User: The target is a bacterial chemotaxis phosphatase CheX-like domain-containing protein: MKQVIKKILYQVTEDVLGKLAFMFTFPEDERELIENDSVLTASVSFEGMYKGALVMTISDHVLPELTGNMLGIEEDETSTSEQQHDALKELINVICGNLLPEIAGKEAIFKVGMPQIFFNQQAPSFSDLTPVSSAKLAIEDGECDIHLYIQGELSPDIISQNNESESHTQDDF

The starting minibinder is: MKELADALAAHIKRRRADPPELKALVAEYERRKGGLSEAEVEWFLAELIRLYMRWKREKREAQR

Predicted starting complex, target first:
């Protein structure tokens, strides 16, 4: 269960990063371990078949390129902190939207909350949610972590059916 | 796959500091894209990603 969700988190996040921001993991997989850098964290809540949250942390130095690629800013323009926050919020929102069908089925309806930003190793805390799984992706010379939390437990029957890999890529392109 | 390859090629073209190898690959892709098979598009996408990532890594290291 936890390993299946980890693969889904990784694959959805990798796909969205490539499609929205042209950020890809290295084929060799593991550049040397990236030193702890300042990070920006976003969270988004959802409610429907499951109540939960998705939390994403990304290295600060990755944000300018992420933002520029997502917003179409010229190469020689510098993004503002507000633009970087908006880009990260949009990113986690799109990841969430692609993740939920994979864990709950294509027909499950969810209300997704407004993403929130946290700074400088701050992280959201959830008293009524439990961690399900997480994934880490090496992007550029930084990293991206994504964590899934839900209230209660995921249904094994739905996860088994939704462990269908045949729909795991780029229908939108 | 084609949509991502098109978008990545366009993204690379917008950048001013492109290495010759990457520029050549983008030009080849764009010249042929109307007549490429699915497998050929897949090959171009993989190569575009590989060279783009290598270029970004080299650029980052040069800025150190």
């Amino acid at each position: 269960m936890k390993q299946v969700i980890k693969k889904i988190l990784y694959q959805v996040t990798e796909d969205v990063l490539g499609k929205l921001a042209f950020m890809f993991t290295f084929p060799e997989d593991e550049r040397e371990l990236i030193e702890n850098d300042s990070v920006l964290t976003a969270s988004v809540s959802f409610e429907g078949m499951y109540k939960g949250a998705l939390v994403m942390t990304i290295s600060d130095h990755v944000l300018p390129e992420l933002t520029g690629n997502m917003l179409g800013i010229e190469e020689d323009e510098t993004s503002t902190s507000e633009q970087q926050h908006d880009a990260l919020k949009e990113l986690i929102n799109v990841i969430c939207g692609n993740l939920l069908p994979e864990i709950a089925g294509k027909e499950a309806i969810f209300k997704v909350g407004m993403p929130q930003i946290f700074f400088n190793q701050q992280a959201p805390s959830f008293s009524d949610l439990t961690p399900v799984s997480s994934a880490k992706l090496a992007i550029e010379d930084g990293e991206c972590d994504i964590h899934l939390y839900i209230q209660g437990e995921l249904s094994p029957d739905i996860i088994s059916q939704n462990n269908e890999s045949e729909s795991h890529t780029q229908d939108d392109f | 796959m084609k949509e991502l390859a098109d978008a990545l090629a366009a993204h690379i073209k917008r950048r001013r500091a492109d290495p010759p190898e990457l520029k050549a690959l983008v030009a080849e892709y764009e010249r042929r894209k109307g007549g490429l098979s699915e497998a050929e598009v897949e090959w171009f996408l993989a190569e575009l990603i590989r060279l783009y990532m290598r270029w970004k890594r080299e650029k980052r290291e040069a800025q150190r």

Where do they meet?

Reply: Binder helices 1 and 3 cover an aromatic patch, target F22, F24 and F26, while basic binder side chains pair with target E65, E75, E140 and D141. All structures and binding changes here are computed predictions, not observations.

User: The first step mutates the binder with L8→R/I49→L/R60→L. What happens?

Reply: L8 rests on target F22 and F24, I49 on target F24, and R60 pairs with target D141. The calculation strongly disfavors the change and finds no reliable pose. Burying a charge among aromatic rings is one plausible cost.

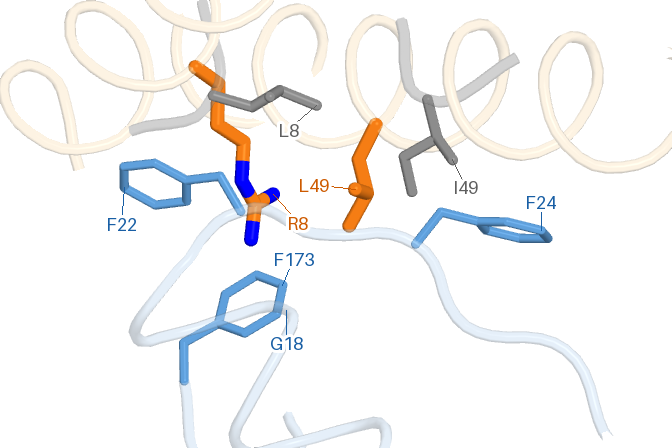
L8→R/I49→L is shown near target F22 and F24, with old side chains gray, new ones orange and target residues blue. These views use one predicted model apiece and draw its polar contacts as dashes; some don't hold up in repeat predictions, and the text doesn't count them.

User: What about E3→H/I49→L/R60→S?

Reply: E3 has no stable contact, I49 touches target F24, and R60 pairs with target D141. Predicted affinity is far lower, with no clear placement. Losing the salt bridge or reshaping position 49 could be responsible.

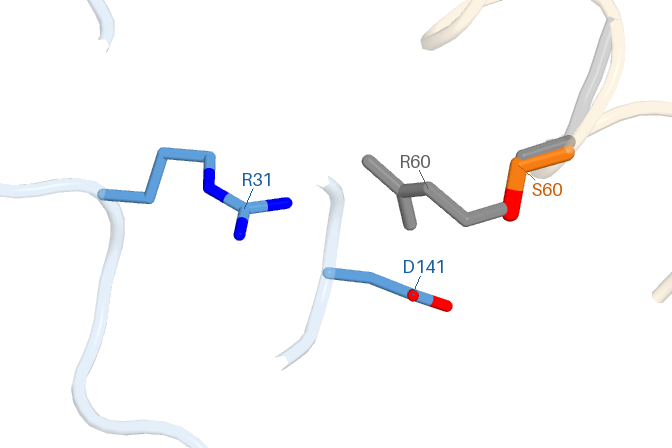
R60→S is overlaid on the earlier pose near target R31 and D141.

User: And L8→M/R15→K?

Reply: L8 lies against target F22 and F24, while R15 grazes target N69 and E75. The pair is predicted to impair binding. Both mutations are conservative, and there is no dependable pose to explain the loss.

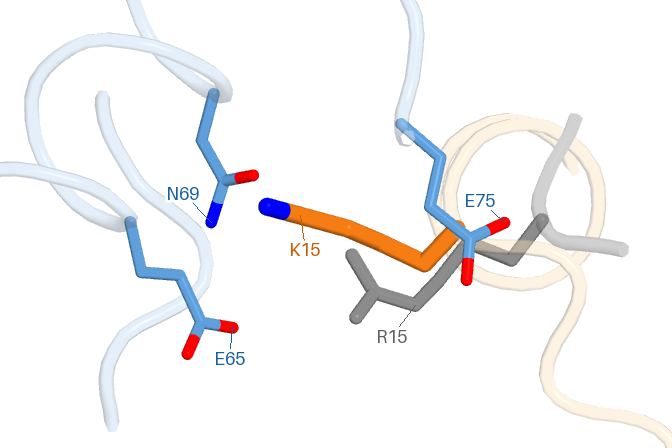
R15→K is overlaid on the earlier pose beside target E65, N69 and E75.

User: How does E3→Q/L8→I/H11→Y fare?

Reply: E3 has no regular partner, L8 meets target F22 and F24, and H11 meets target F22 and N69. By the model, this variant is much less likely to bind. Its placement is uncertain, but isoleucine's branching or tyrosine's bulk may fit poorly around target F22.

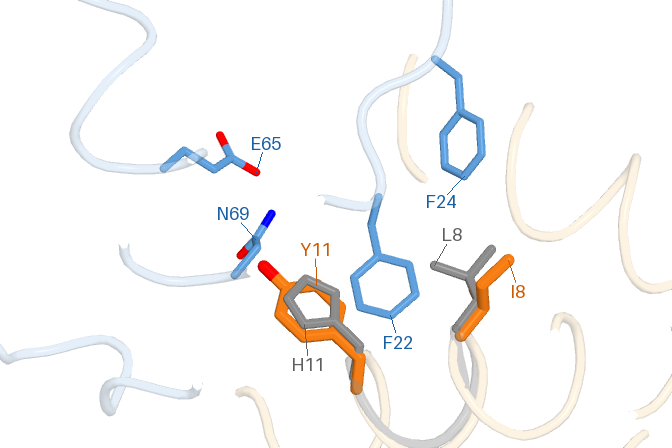
L8→I/H11→Y is overlaid on the earlier pose near target F22, F24 and N69.

User: What does L4→F/K59→R do?

Reply: L4 touches target K19, and K59 forms a salt bridge with target E75. Predicted affinity is higher, making this the current lead. F4 spreads across target G18, K19, F22 and F24, while R59 holds no lasting contact. Binder R15 gains a salt bridge to target E65, and binder K56 loses its hydrogen bond to the target F22 backbone. The new ring probably helps by covering more of the aromatic patch, though neither mutation is tested alone.

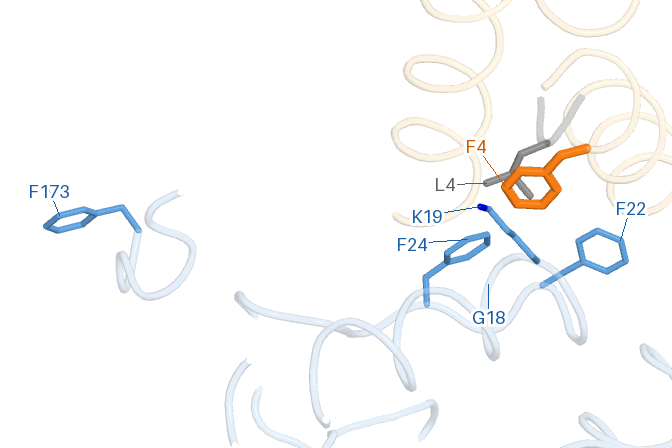
L4→F is shown with target G18, K19, F22 and F24.

User: From that lead, what about R15→W/K56→A/R64→K?

Reply: All three form salt bridges: R15 with target E65, K56 with target E65 and E140, and R64 with target E32. The step is disfavored by the calculation. No trustworthy pose emerges, but removing two positive charges near acidic residues may contribute.

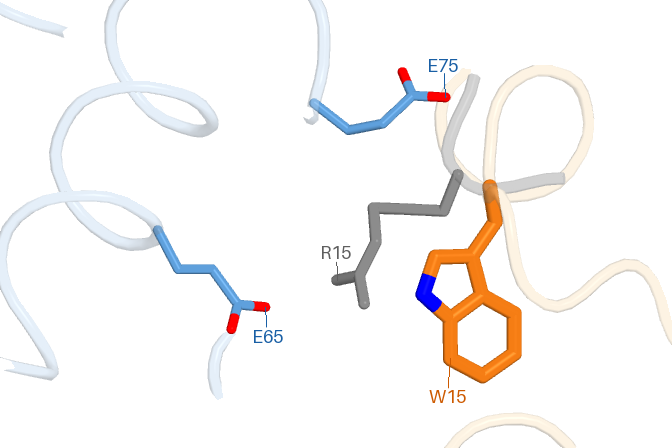
R15→W is overlaid on the earlier pose beside target E65 and E75.

User: And M53→F/E61→Q?

Reply: M53 sits against target F24 and F26, and E61 has no consistent contact. Predicted affinity drops sharply, leaving the pose unresolved. A rigid ring may crowd a spot where methionine can bend to fit.

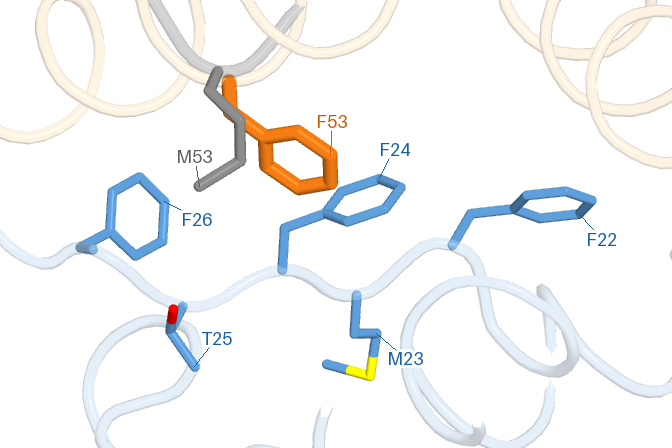
M53→F is overlaid on the earlier pose near target F24 and F26.

User: What comes of R16→H/I49→K/R60→I?

Reply: In the current lead, R16 lacks a stable partner, I49 touches target F24, and R60 leans on target F26. These mutations are predicted to impair binding severely. No clear pose forms, and lysine's charge against target F24 is one suspect.

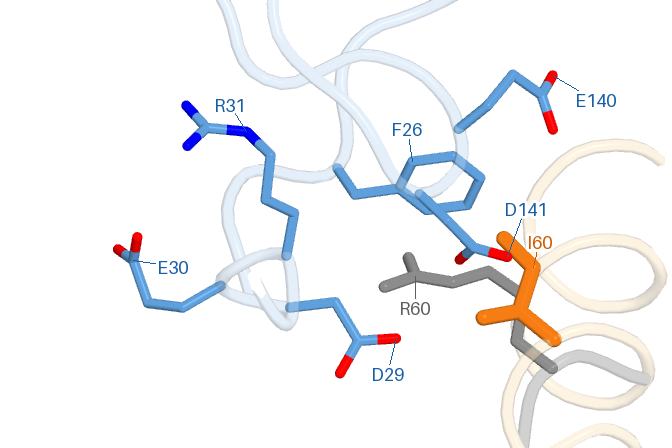
R60→I is overlaid on the earlier pose near target F26, D29, E140 and D141.

User: How about L8→K/R60→E?

Reply: L8 contacts target F22 and F24, and R60 contacts target F26. The model makes binding far less likely and cannot place the binder reliably. Lysine may bury a charge, while glutamate may repel nearby target acids.

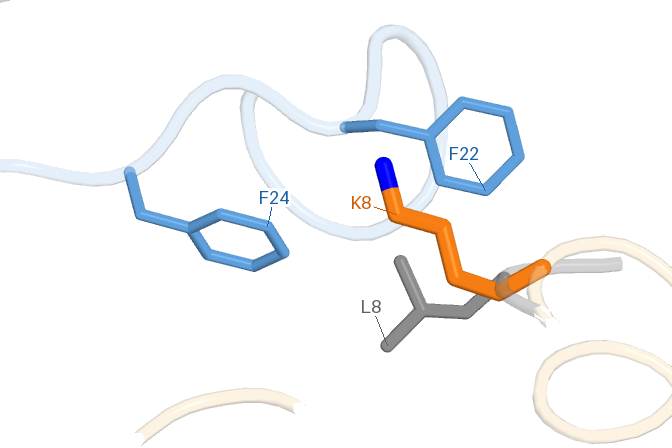
L8→K is overlaid on the earlier pose against target F22 and F24.

User: What happens with R15→Q/M53→A?

Reply: R15 pairs with target E65 and touches target E75, while M53 covers target F24 and F26. The calculation favors this step, which becomes the current lead. The binder shifts, with Q15 just brushing target N69 and E75, and A53 touching target F26. Binder R60 now rests against target E140, which loses its salt bridge to binder K56. A smaller residue at 53 may let helix 3 settle better, but the contacts alone do not explain the gain.

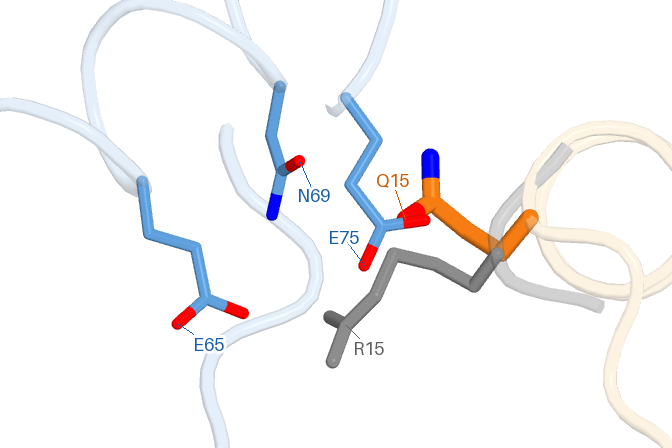
R15→Q is shown with target E65, N69 and E75.

User: And E58→R/R59→K?

Reply: E58 has no regular partner, while R59 now pairs with target E75. Predicted affinity is essentially unchanged, so the current lead stays. Neither new residue holds a contact, suggesting that this salt bridge adds little.

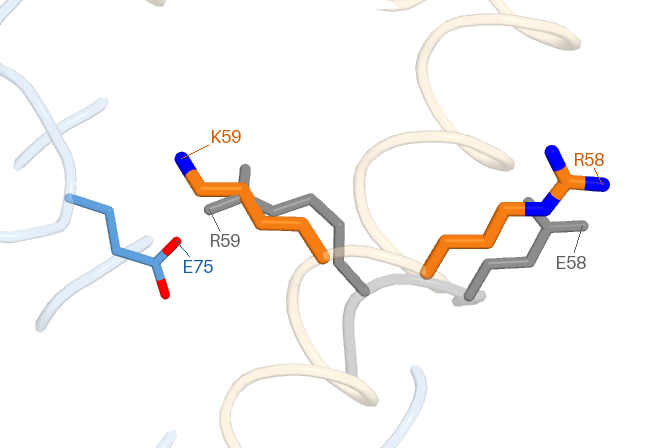
E58→R/R59→K is shown with target E75.

User: What about M1→I/H11→L?

Reply: M1 makes no lasting contact, and H11 lies against target F22 and N69. The pair is heavily disfavored by the calculation, with no dependable pose. Position 11 is the likelier cause, since histidine's polar ring can suit both an aromatic and an amide neighbor.

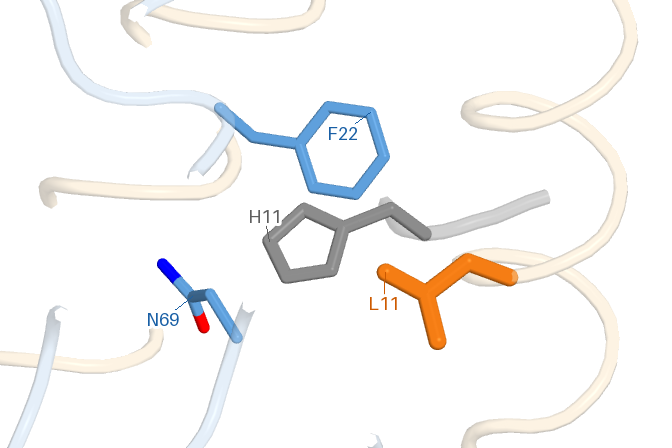
H11→L is shown beside target F22 and N69.

User: How does F4→D/I49→L/R57→K do?

Reply: F4 spans target G18, K19, F22 and F24, I49 touches target F24, and R57 pairs with target D29 and E32. Predicted affinity is much lower, and the placement is unclear. Aspartate probably cannot replace the ring's nonpolar surface, although the other mutations may also cost something.

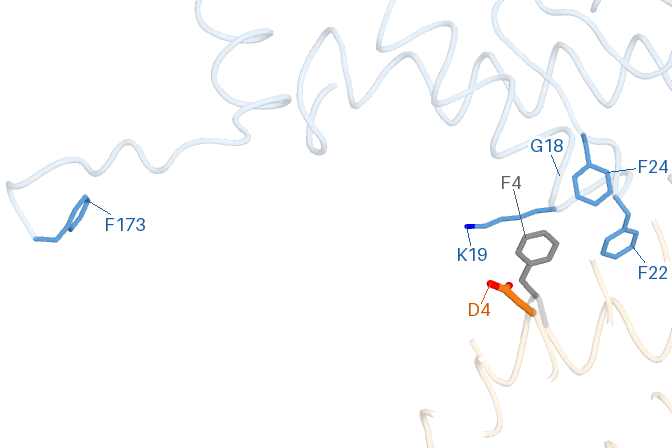
F4→D is shown with target G18, K19, F22 and F24.

User: And M1→L/H11→N?

Reply: Again M1 lacks a stable partner, and H11 meets target F22 and N69. By the model, binding is far less likely. No reliable pose results, and the loss suggests that polarity alone does not replace histidine's ring.

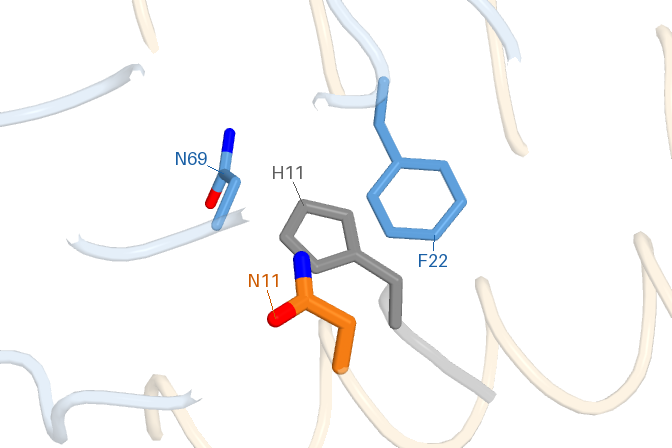
H11→N is shown beside target F22 and N69.

User: What does L8→V/L45→F give?

Reply: L8 touches target F22 and F24, while L45 has no consistent contact. The step is predicted to impair binding greatly. In a shifted pose, V8 reaches only target F22, and F45 meets target G18 and K19. Binder H11 gains a hydrogen bond to target N69, and binder I49 reaches target F22 and M23, but binder F4 loses target G18, F22 and F24. The added ring may displace F4, and valine may be too short.

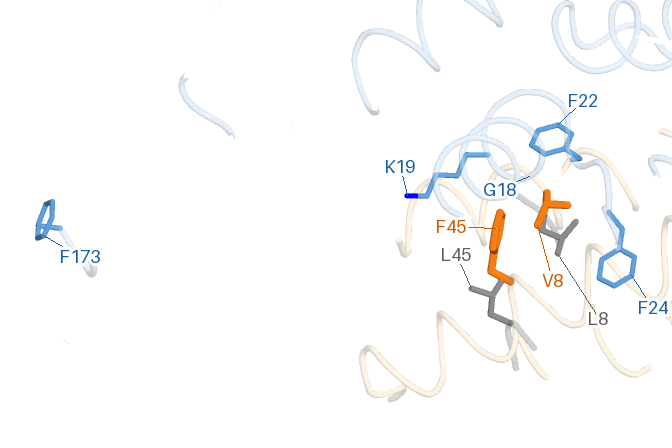
L8→V/L45→F is shown with target G18, K19, F22 and F24.

User: And L8→M/R16→V/D18→P?

Reply: L8 rests on target F22 and F24, while loop residues R16 and D18 hold no stable contacts. This is predicted to improve binding and becomes the current lead. M8 keeps both aromatic neighbors. V16 touches target E75 and D76, with a backbone hydrogen bond to the former. Binder R14 gains contact with target I73 and E74, plus a backbone-to-backbone hydrogen bond with target E75. P18 has no regular partner but may stiffen the loop. Since L8→M also appears in a disfavored step, the loop mutations are the likelier source of the gain.

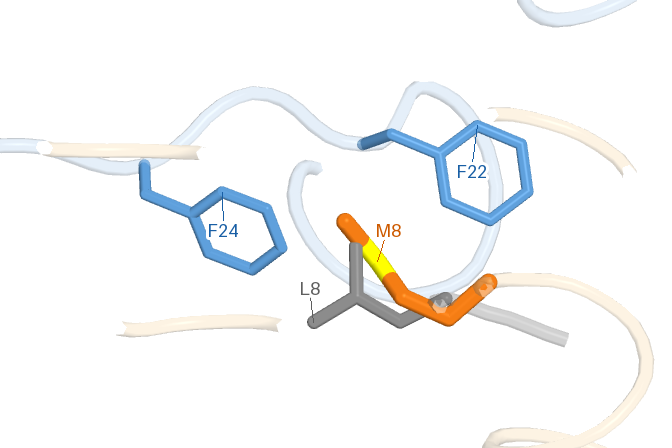
L8→M is shown against target F22 and F24.

User: Which design comes out best overall?

Reply: The one carrying L4→F/L8→M/R15→Q/R16→V/D18→P/M53→A/K59→R, with predicted affinity far above the start: MKEFADAMAAHIKRQVAPPPELKALVAEYERRKGGLSEAEVEWFLAELIRLYARWKRERREAQR

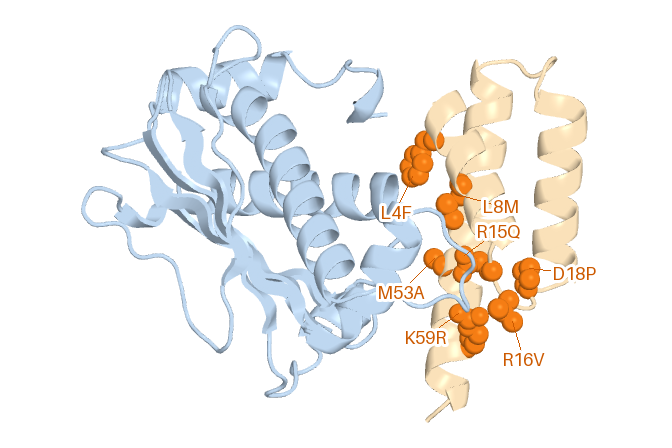
The final complex has the target pale blue and the binder pale orange, with side chains that differ from the start as orange spheres.

User: What does this target want from a binder?

Reply: The predictions favor a close-fitting nonpolar face over target F22, F24 and F26. On the binder, that means an aromatic ring at 4, leucine or methionine at 8, isoleucine at 49 and small residues at 7 and 53, with histidine at 11 beside target F22 and N69.

Around that core, they favor binder residues 14 to 16 lying along target G72 to D76, held by backbone hydrogen bonds. Helix 3 stays basic: binder K56 pairs with target E65 and E75, binder R57 with target E28 and D29, and binder R60 with target D29, E140 and D141.

Because the mutations come in groups, individual preferences are inferences. The disfavored designs suggest avoiding charge at binder positions 4, 8 and 49, beta-branching at 8, leucine at 49, phenylalanine at 45 or 53, replacement of H11, and loss of positive charge at 56 or 60.